The target is a MarR family DNA-binding transcriptional regulator from Actinomycetes.

Target sequence: MADKTPEGTPAAAPAGPSAPATLTAAPGYQVRRLYQAYLAGWLRTVGPTLTGPQFAVLTTVGVSPGCDQSSLASAVALDTSTMADLARRLEDRGLLERRTAAADGRRKLLFLTAEGERTLREADGRARELNERLLAPYEPADRERLLRELTALADDWERLSTGI

Starting binder sequence: GELERQLRRLARELLEALAETRRHREEAARQGETPASRRQEKRDRRRVLDLYDQVAAVFAEFQKTGDPAIIEAMYRFMLAVQREMHELGLF

A model of the two together, with the target as the first chain:
């Protein structure tokens, strides 16, 4: 019996069902699988009431209190009308507040409320919990490398899609 | 109970809104985008997001005391809904 341990690969269950090799070799197929698995984990761990985009908005405002709504839209890659809807919804939920800039009545500056800060802290803790579970099979150095590779792919693919 | 009935009603309304959004997107793809179709896209987004928020809020409350089997079905439902919302460009 030829027993050969794969070099640099953990001993893991075979990859999913019997999808054809042309599909499993396609990066878009694997990206879709990863997204769906991450979203399922998010719903169960962080919960249904705070979506990924809402979490991104709260996080960004928390790091940059007083950012204006237009700058926020750019920062989280949302168009301005989508951002306006999202900010209104978070404000209606008591998580965010908009203040008019004293020197410029047209600018709306965004701040977390006390409830928004509590919500963000809890969600951030649960998101870290999720990430630990998803990355548990990897040693810390392998996790860092994986995240660098995913980041580089996202950056590269975003640049390429603007050229398409 | 009342939460379960409310959850079921809102979930149905959300599915209907998603189906209508898909029909509008398919029509715009066939006929080309216009200022009217872009306005319809904004209305569709607002309606779907409003219903999603309502479903999510009722589901969060239902999870406290609800039937575990229904909770599991709702997780699958919410997953499918968020995937479709993403495919339709609503996120």
């Amino acid at each position: 019996m030829a027993d050969k341990t794969p070099e640099g690969t953990p001993a893991a269950a075979p990859a999913g069902p019997s999808a054809p090799a042309t599909l499993t070799a396609a990066p878009g197929y694997q990206v879709r699988r990863l997204y769906q698995a991450y979203l399922a984990g998010w719903l169960r761990t962080v919960g249904p009431t705070l979506t990924g985009p809402q979490f991104a908005v709260l996080t960004t405002v928390g790091v940059s209190p007083g950012c204006d709504q237009s700058s926020l839209a750019s920062a989280v890659a949302l168009d301005t009308s989508t951002m306006a809807d999202l900010a209104r919804r978070l404000e209606d939920r008591g998580l965010l507040e908009r203040r008019t800039a004293a020197a410029d009545g047209r600018r709306k500056l965004l701040f977390l409320t006390a409830e928004g800060e509590r919500t963000l802290r809890e969600a951030d803790g649960r998101a870290r919990e999720l990430n630990e579970r998803l990355l548990a099979p990897y040693e810390p150095a392998d996790r860092e490398r994986l995240l660098r590779e995913l980041t580089a792919l996202a950056d590269d693919w975003e640049r390429l899609s603007t050229g398409i | 109970g009342e939460l379960e009935r409310q959850l079921r009603r809102l979930a149905r309304e959300l599915l209907e809104a998603l189906a209508e959004t898909r029909r509008h997107r398919e029509e715009a793809a066939r006929q080309g985008e216009t200022p009217a179709s872009r306005r319809q896209e904004k209305r569709d987004r607002r309606r779907v997001l409003d219903l999603y928020d309502q479903v999510a809020a009722v589901f969060a409350e239902f999870q406290k005391t609800g039937d575990p089997a229904i909770i599991e079905a709702m997780y699958r439902f919410m997953l499918a809904v968020q995937r479709e919302m993403h495919e339709l460009g609503l996120f």

Every structure and every change in binding described here is computed, not measured.

## Candidate 1: Leu49His

Leu49, on the binder's second helix, rests against the target's Arg89. The predicted affinity with Leu49His roughly equals that of the starting design, which remains our baseline. Histidine lies against the same arginine, so it probably just stands in for leucine.

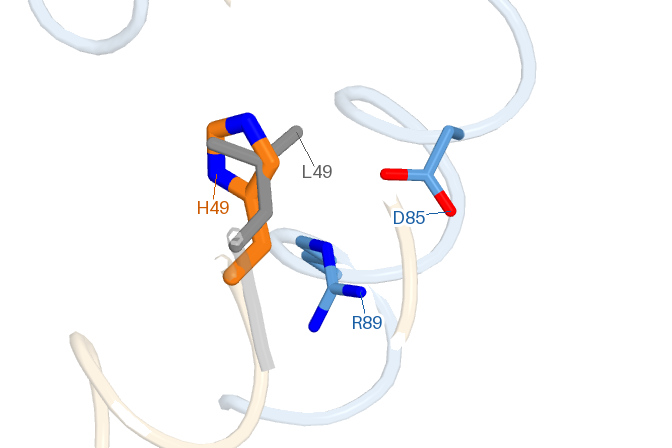
Leu49His, with the old side chain in gray, the new one in orange, and the target's Asp85 and Arg89 in blue. Here and below, any dashes link polar atoms that lie close in one sampled model; a bond that most other predictions lack is treated as absent in the text.

## Candidate 2: Leu49Trp + Tyr75Glu

This pair replaces Leu49, beside the target's Arg89, and Tyr75, which lies across the target's Leu43 and Arg44 from the binder's third helix. Of the two designs, the baseline is by far the better predicted binder.

Trp49 reaches the target's Thr51 as well as Arg89, but Glu75 only grazes the tyrosine's partners. Binder Glu72 loses its salt bridge to Arg44, and binder Leu79 and Gln82 part from the target's Ala40 and Leu39, respectively. Losses along the third helix point toward Tyr75Glu, though the swaps are not separated.

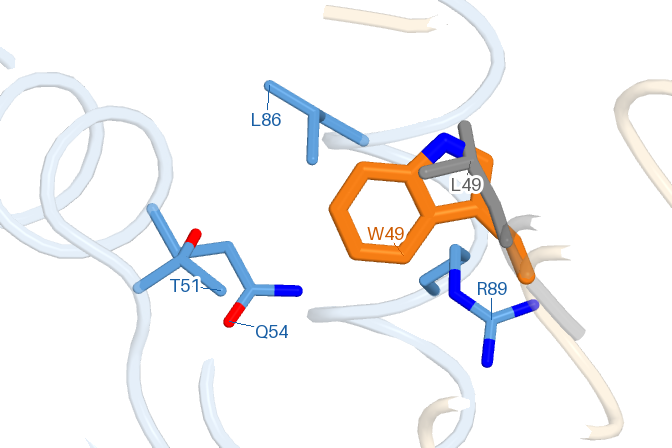
Leu49Trp with the target's Thr51, Gln54, Leu86 and Arg89.

## Candidate 3: Glu72Tyr

Glu72, on the binder's third helix, forms a salt bridge with the target's Arg44. The model suggests that Glu72Tyr leaves affinity far lower than before. The variant cannot be placed reliably on the target, so its contacts are unknown, but losing the charge that complements Arg44 is a plausible cause.

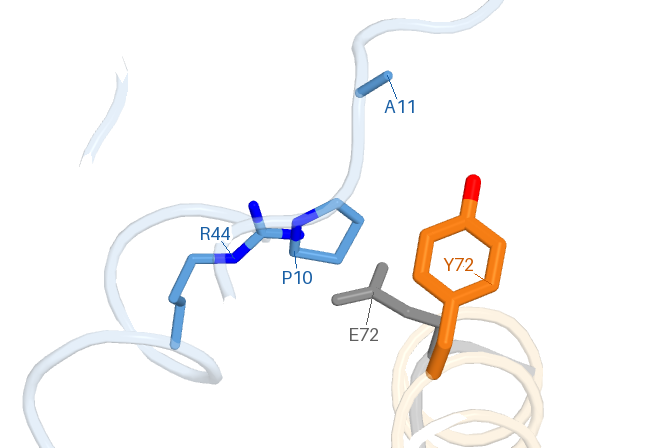
Glu72Tyr with the target's Pro10, Ala11 and Arg44.

## Candidate 4: Glu41Arg + Tyr75Arg

Glu41, on the binder's second helix, has no stable target contact, whereas Tyr75 covers the target's Leu43 and Arg44. The computed affinity with both arginines trails the baseline's by a wide margin. Arg41 finds no steady partner either, while Arg75 leaves Leu43 and sits against Arg44. Trading a hydrophobic contact for charge repulsion probably accounts for much of the loss.

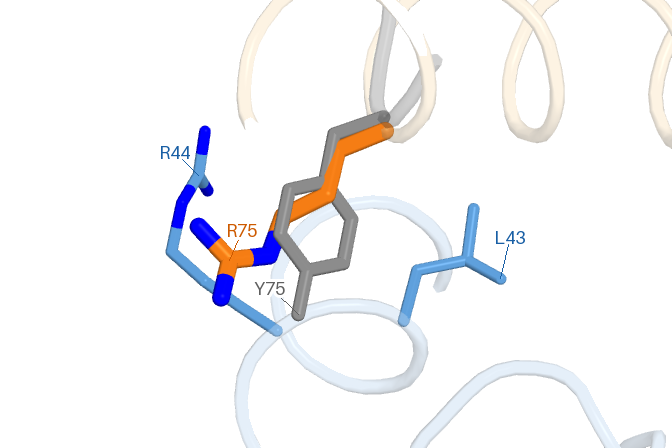
Tyr75Arg with the target's Leu43 and Arg44.

## Candidate 5: Lys42Ser

Lys42, also on the binder's second helix, makes no lasting contact with the target. Between the baseline and Lys42Ser, neither is clearly the better predicted binder, so the baseline stays. Serine is just as unengaged, which suggests that little depends on this side chain.

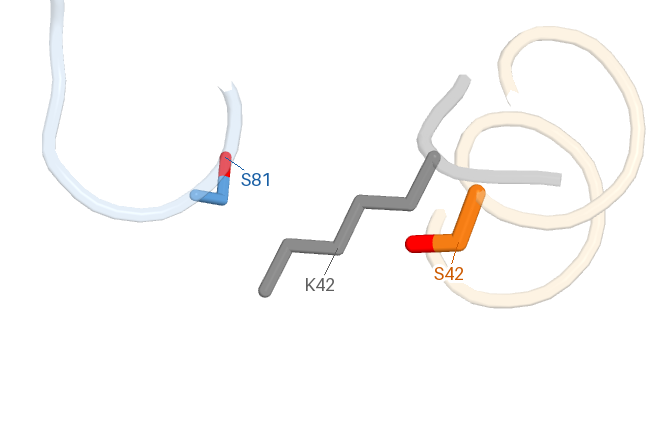
Lys42Ser with the target's Ser81.

## Candidate 6: Glu72Lys + Gln82Arg

On the binder's third helix, Glu72 pairs with the target's Arg44 and Gln82 leans on its Leu39. The model suggests that these swaps leave affinity much lower, and it offers no trustworthy arrangement of the complex. Lysine would turn attraction to Arg44 into repulsion, which fits the need for an acid implied by Glu72Tyr. The share due to Gln82Arg is unknown.

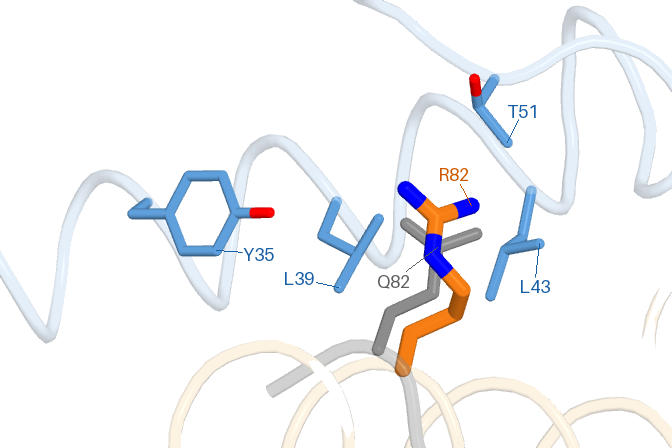
Gln82Arg with the target's Tyr35, Leu39, Leu43 and Thr51.

## Candidate 7: Met78Ala + Phe91Trp

Met78, on the binder's third helix, touches the target's Leu43, and Phe91, in the binder's terminal loop, meets the target's Pro53. The predicted affinity of this pair falls short of the baseline's. Ala78 still contacts Leu43, while Trp91 shifts to the target's Thr51. Alanine may bury too little surface, or the larger ring may fit less well; this candidate cannot distinguish the two.

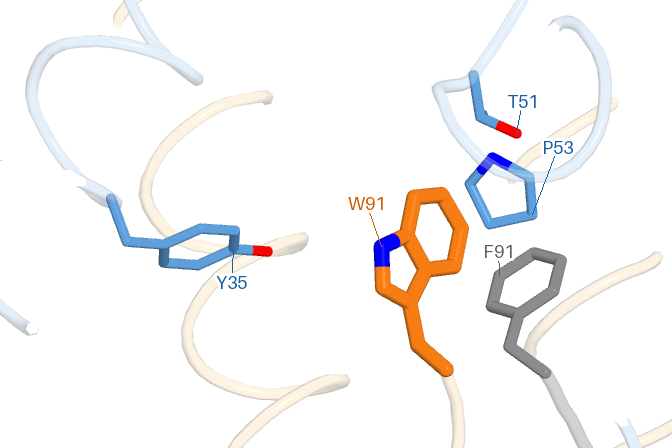
Phe91Trp with the target's Tyr35, Thr51 and Pro53.

## Candidate 8: Leu49Gly

This swap removes the side chain that binder Leu49 lays against the target's Arg89. Of the baseline and the variant, the better predicted binder is the variant, and Leu49Gly is carried forward.

The Gly49 backbone now hydrogen bonds to Arg89, and binder Arg45 gains contact with the target's Ser81. Glycine usually costs a helix some stability, but here it likely gives the arginine access to the backbone that leucine, histidine and tryptophan obstruct.

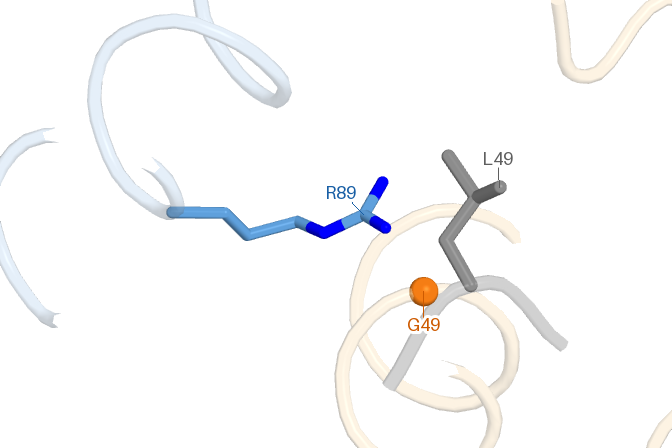
Leu49Gly with the target's Arg89.

## Candidate 9: Tyr52Val + Phe91Tyr

Tyr52, on the binder's second helix, holds a target loop, hydrogen bonding to the Pro48 backbone and resting on Thr51. In the new baseline, binder Phe91 touches Thr51 and Pro53 of the target. The model puts affinity lower after these swaps.

Tyr91 keeps the phenylalanine's partners, but Val52 lets go of the loop and merely brushes the target's Arg89. Binder Arg45 also loses the target's Ser81. Valine, being short and without a hydroxyl, is the likelier cause.

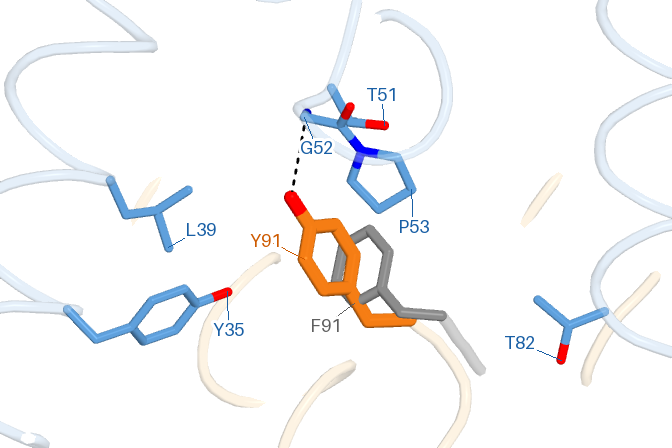
Phe91Tyr with target residues including Tyr35, Thr51, Pro53 and Thr82.

## Candidate 10: Arg45Leu

Arg45, on the binder's second helix, runs along the target's Ser81, Thr82 and Asp85, with a hydrogen bond to Thr82. The expected affinity with Arg45Leu about matches the baseline's, and arginine is kept. Leucine retains Ser81 and Asp85 but gives up Thr82, so that hydrogen bond seems to bring little net benefit.

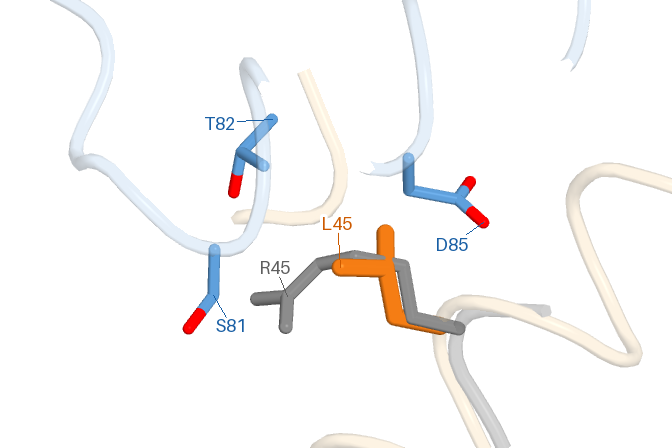
Arg45Leu with the target's Ser81, Thr82 and Asp85.

## Candidate 11: Tyr75Asn

Here binder Tyr75, which spans the target's Leu43 and Arg44, changes alone. Of the two designs, the baseline is predicted to bind better. Asn75 reaches only Arg44, and binder Arg45 slips off the target's Ser81. Glutamate, arginine and asparagine at this position all weaken or lose the Leu43 contact, which suggests that the ring's hydrophobic face is what matters.

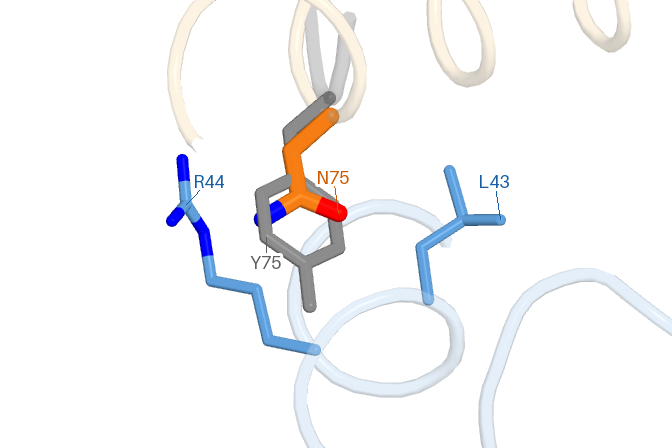
Tyr75Asn with the target's Leu43 and Arg44.

## Candidate 12: Ala56Leu + Leu79Ala

Ala56, on the binder's second helix, meets the target's Pro48 and Thr49. Leu79, on the third, nestles among the target's Leu39, Ala40 and Leu43. The model suggests that this pair leaves affinity far below the baseline's.

Leu56 keeps the same partners, but Ala79 is left with a glancing touch on Leu43. Other contacts shift: binder Met78 gains Pro48, binder Phe91 trades the target's Thr51 for Thr82, and binder Arg45 loses the target's Ser81. An underfilled hydrophobic patch is the likely explanation, although crowding by Leu56 cannot be excluded.

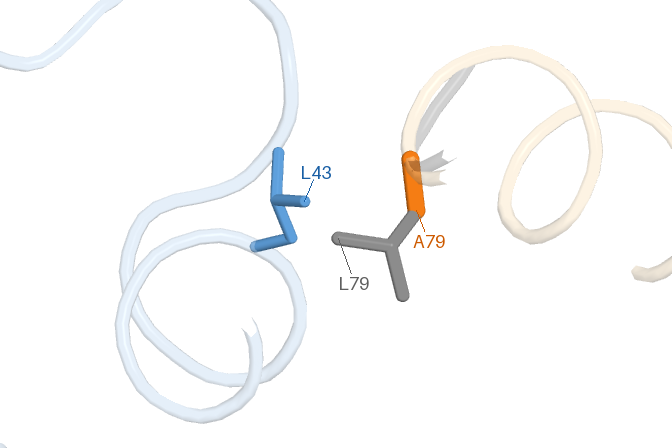
Leu79Ala with the target's Leu43, the old binder superimposed on the new pose.

## Candidate 13: Tyr52Glu + Leu90Tyr

Binder Tyr52 grips the target loop at Pro48 and Thr51, while Leu90, in the binder's terminal loop, skims the target's Thr82. The computed affinity with these swaps trails that of the baseline.

Glu52 leaves the loop for a salt bridge with the target's Arg89, and Tyr90 remains marginal. Binder Gln82 gains the target's Leu43, and binder Phe91 loses Thr51. Taken with the valine variant, this suggests that holding the loop is worth more than another charge pair, though neither swap at position 52 is made alone.

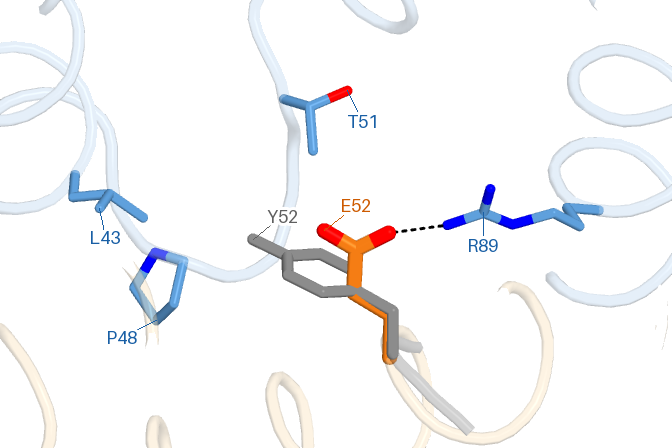
Tyr52Glu with the target's Leu43, Pro48, Thr51 and Arg89.

## Candidate 14: Lys42Gln

Binder Lys42 still has no steady partner on the target. Neither the baseline nor Lys42Gln stands out as the better predicted binder, so lysine stays. Glutamine, like serine, forms no persistent contact, consistent with a position outside the working interface.

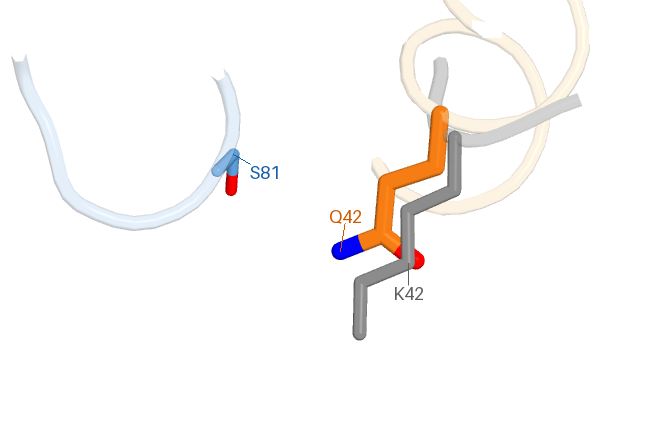
Lys42Gln with the target's Ser81.

## Candidate 15: Met78Phe + Phe91Asn

Binder Met78 contacts the target's Leu43, and binder Phe91 sits on its Thr51 and Pro53. The model suggests that these swaps leave affinity higher than before, and both are kept.

Phe78 bridges the target's Leu43 and Pro48, while Asn91 only brushes its Tyr35, Pro53, Leu78 and Thr82. Binder Tyr52 settles against Pro48 and binder Gln82 reaches Thr51, although binder Arg83 comes near the target's like-charged Arg32. Fuller packing around Phe78 plausibly outweighs the lost terminal ring, but neither swap can be credited alone.

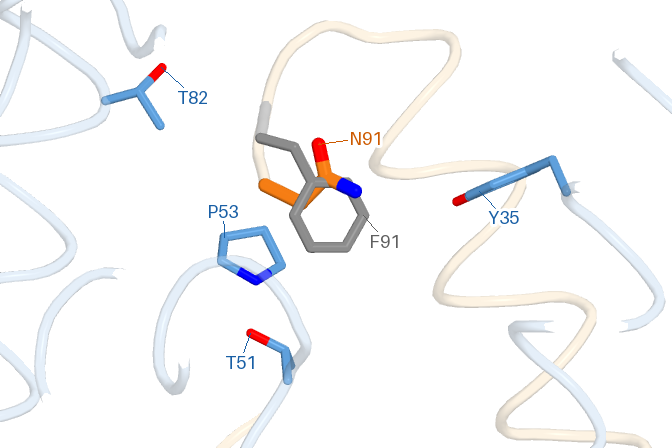
Phe91Asn with the target's Tyr35, Thr51, Pro53 and Thr82.

## What the target wants from a binder

The best design overall carries Leu49Gly + Met78Phe + Phe91Asn. It is predicted to bind far better than the start, with a confidently modelled interface.

Final binder sequence: GELERQLRRLARELLEALAETRRHREEAARQGETPASRRQEKRDRRRVGDLYDQVAAVFAEFQKTGDPAIIEAMYRFFLAVQREMHELGLN

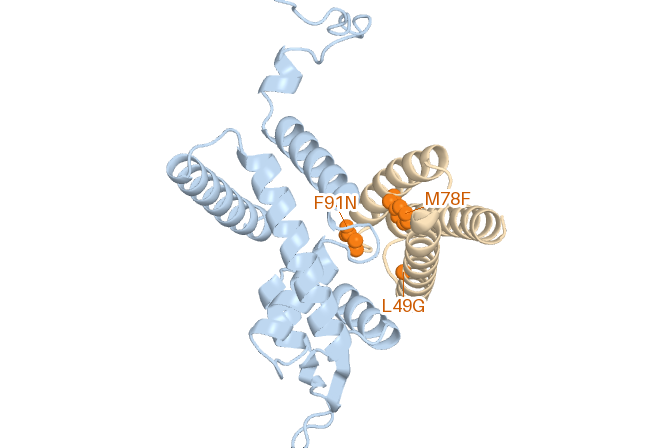
The final complex, with the target in pale blue, the binder in pale orange, and side chains that differ from the start as orange spheres.

The predictions favor substantial hydrophobic side chains over the target's Leu39, Ala40 and Leu43, supplied by binder Tyr75, Phe78 and Leu79, with an acid at binder position 72 facing the target's Arg44. The target loop from Pro48 to Thr51 appears best served by binder Tyr52, which offers both a ring and a hydrogen bond, supported by binder Ala56 and Phe59.

At binder position 49 they favor glycine, whose exposed backbone meets the target's Arg89. Nearby, binder Asp50 and Asp53 pair with the target's Arg88 and Arg89, respectively, though neither acid is varied. Binder positions 42 and 45 tolerate the swaps tried, and position 91 need not be aromatic, at least alongside Phe78.

The predictions argue against removing the binder's negative charge at 72 or replacing its Tyr75 with a small polar or charged residue. With less certainty, because those swaps come in pairs, they also discourage shrinking binder positions 78 and 79 or giving up Tyr52.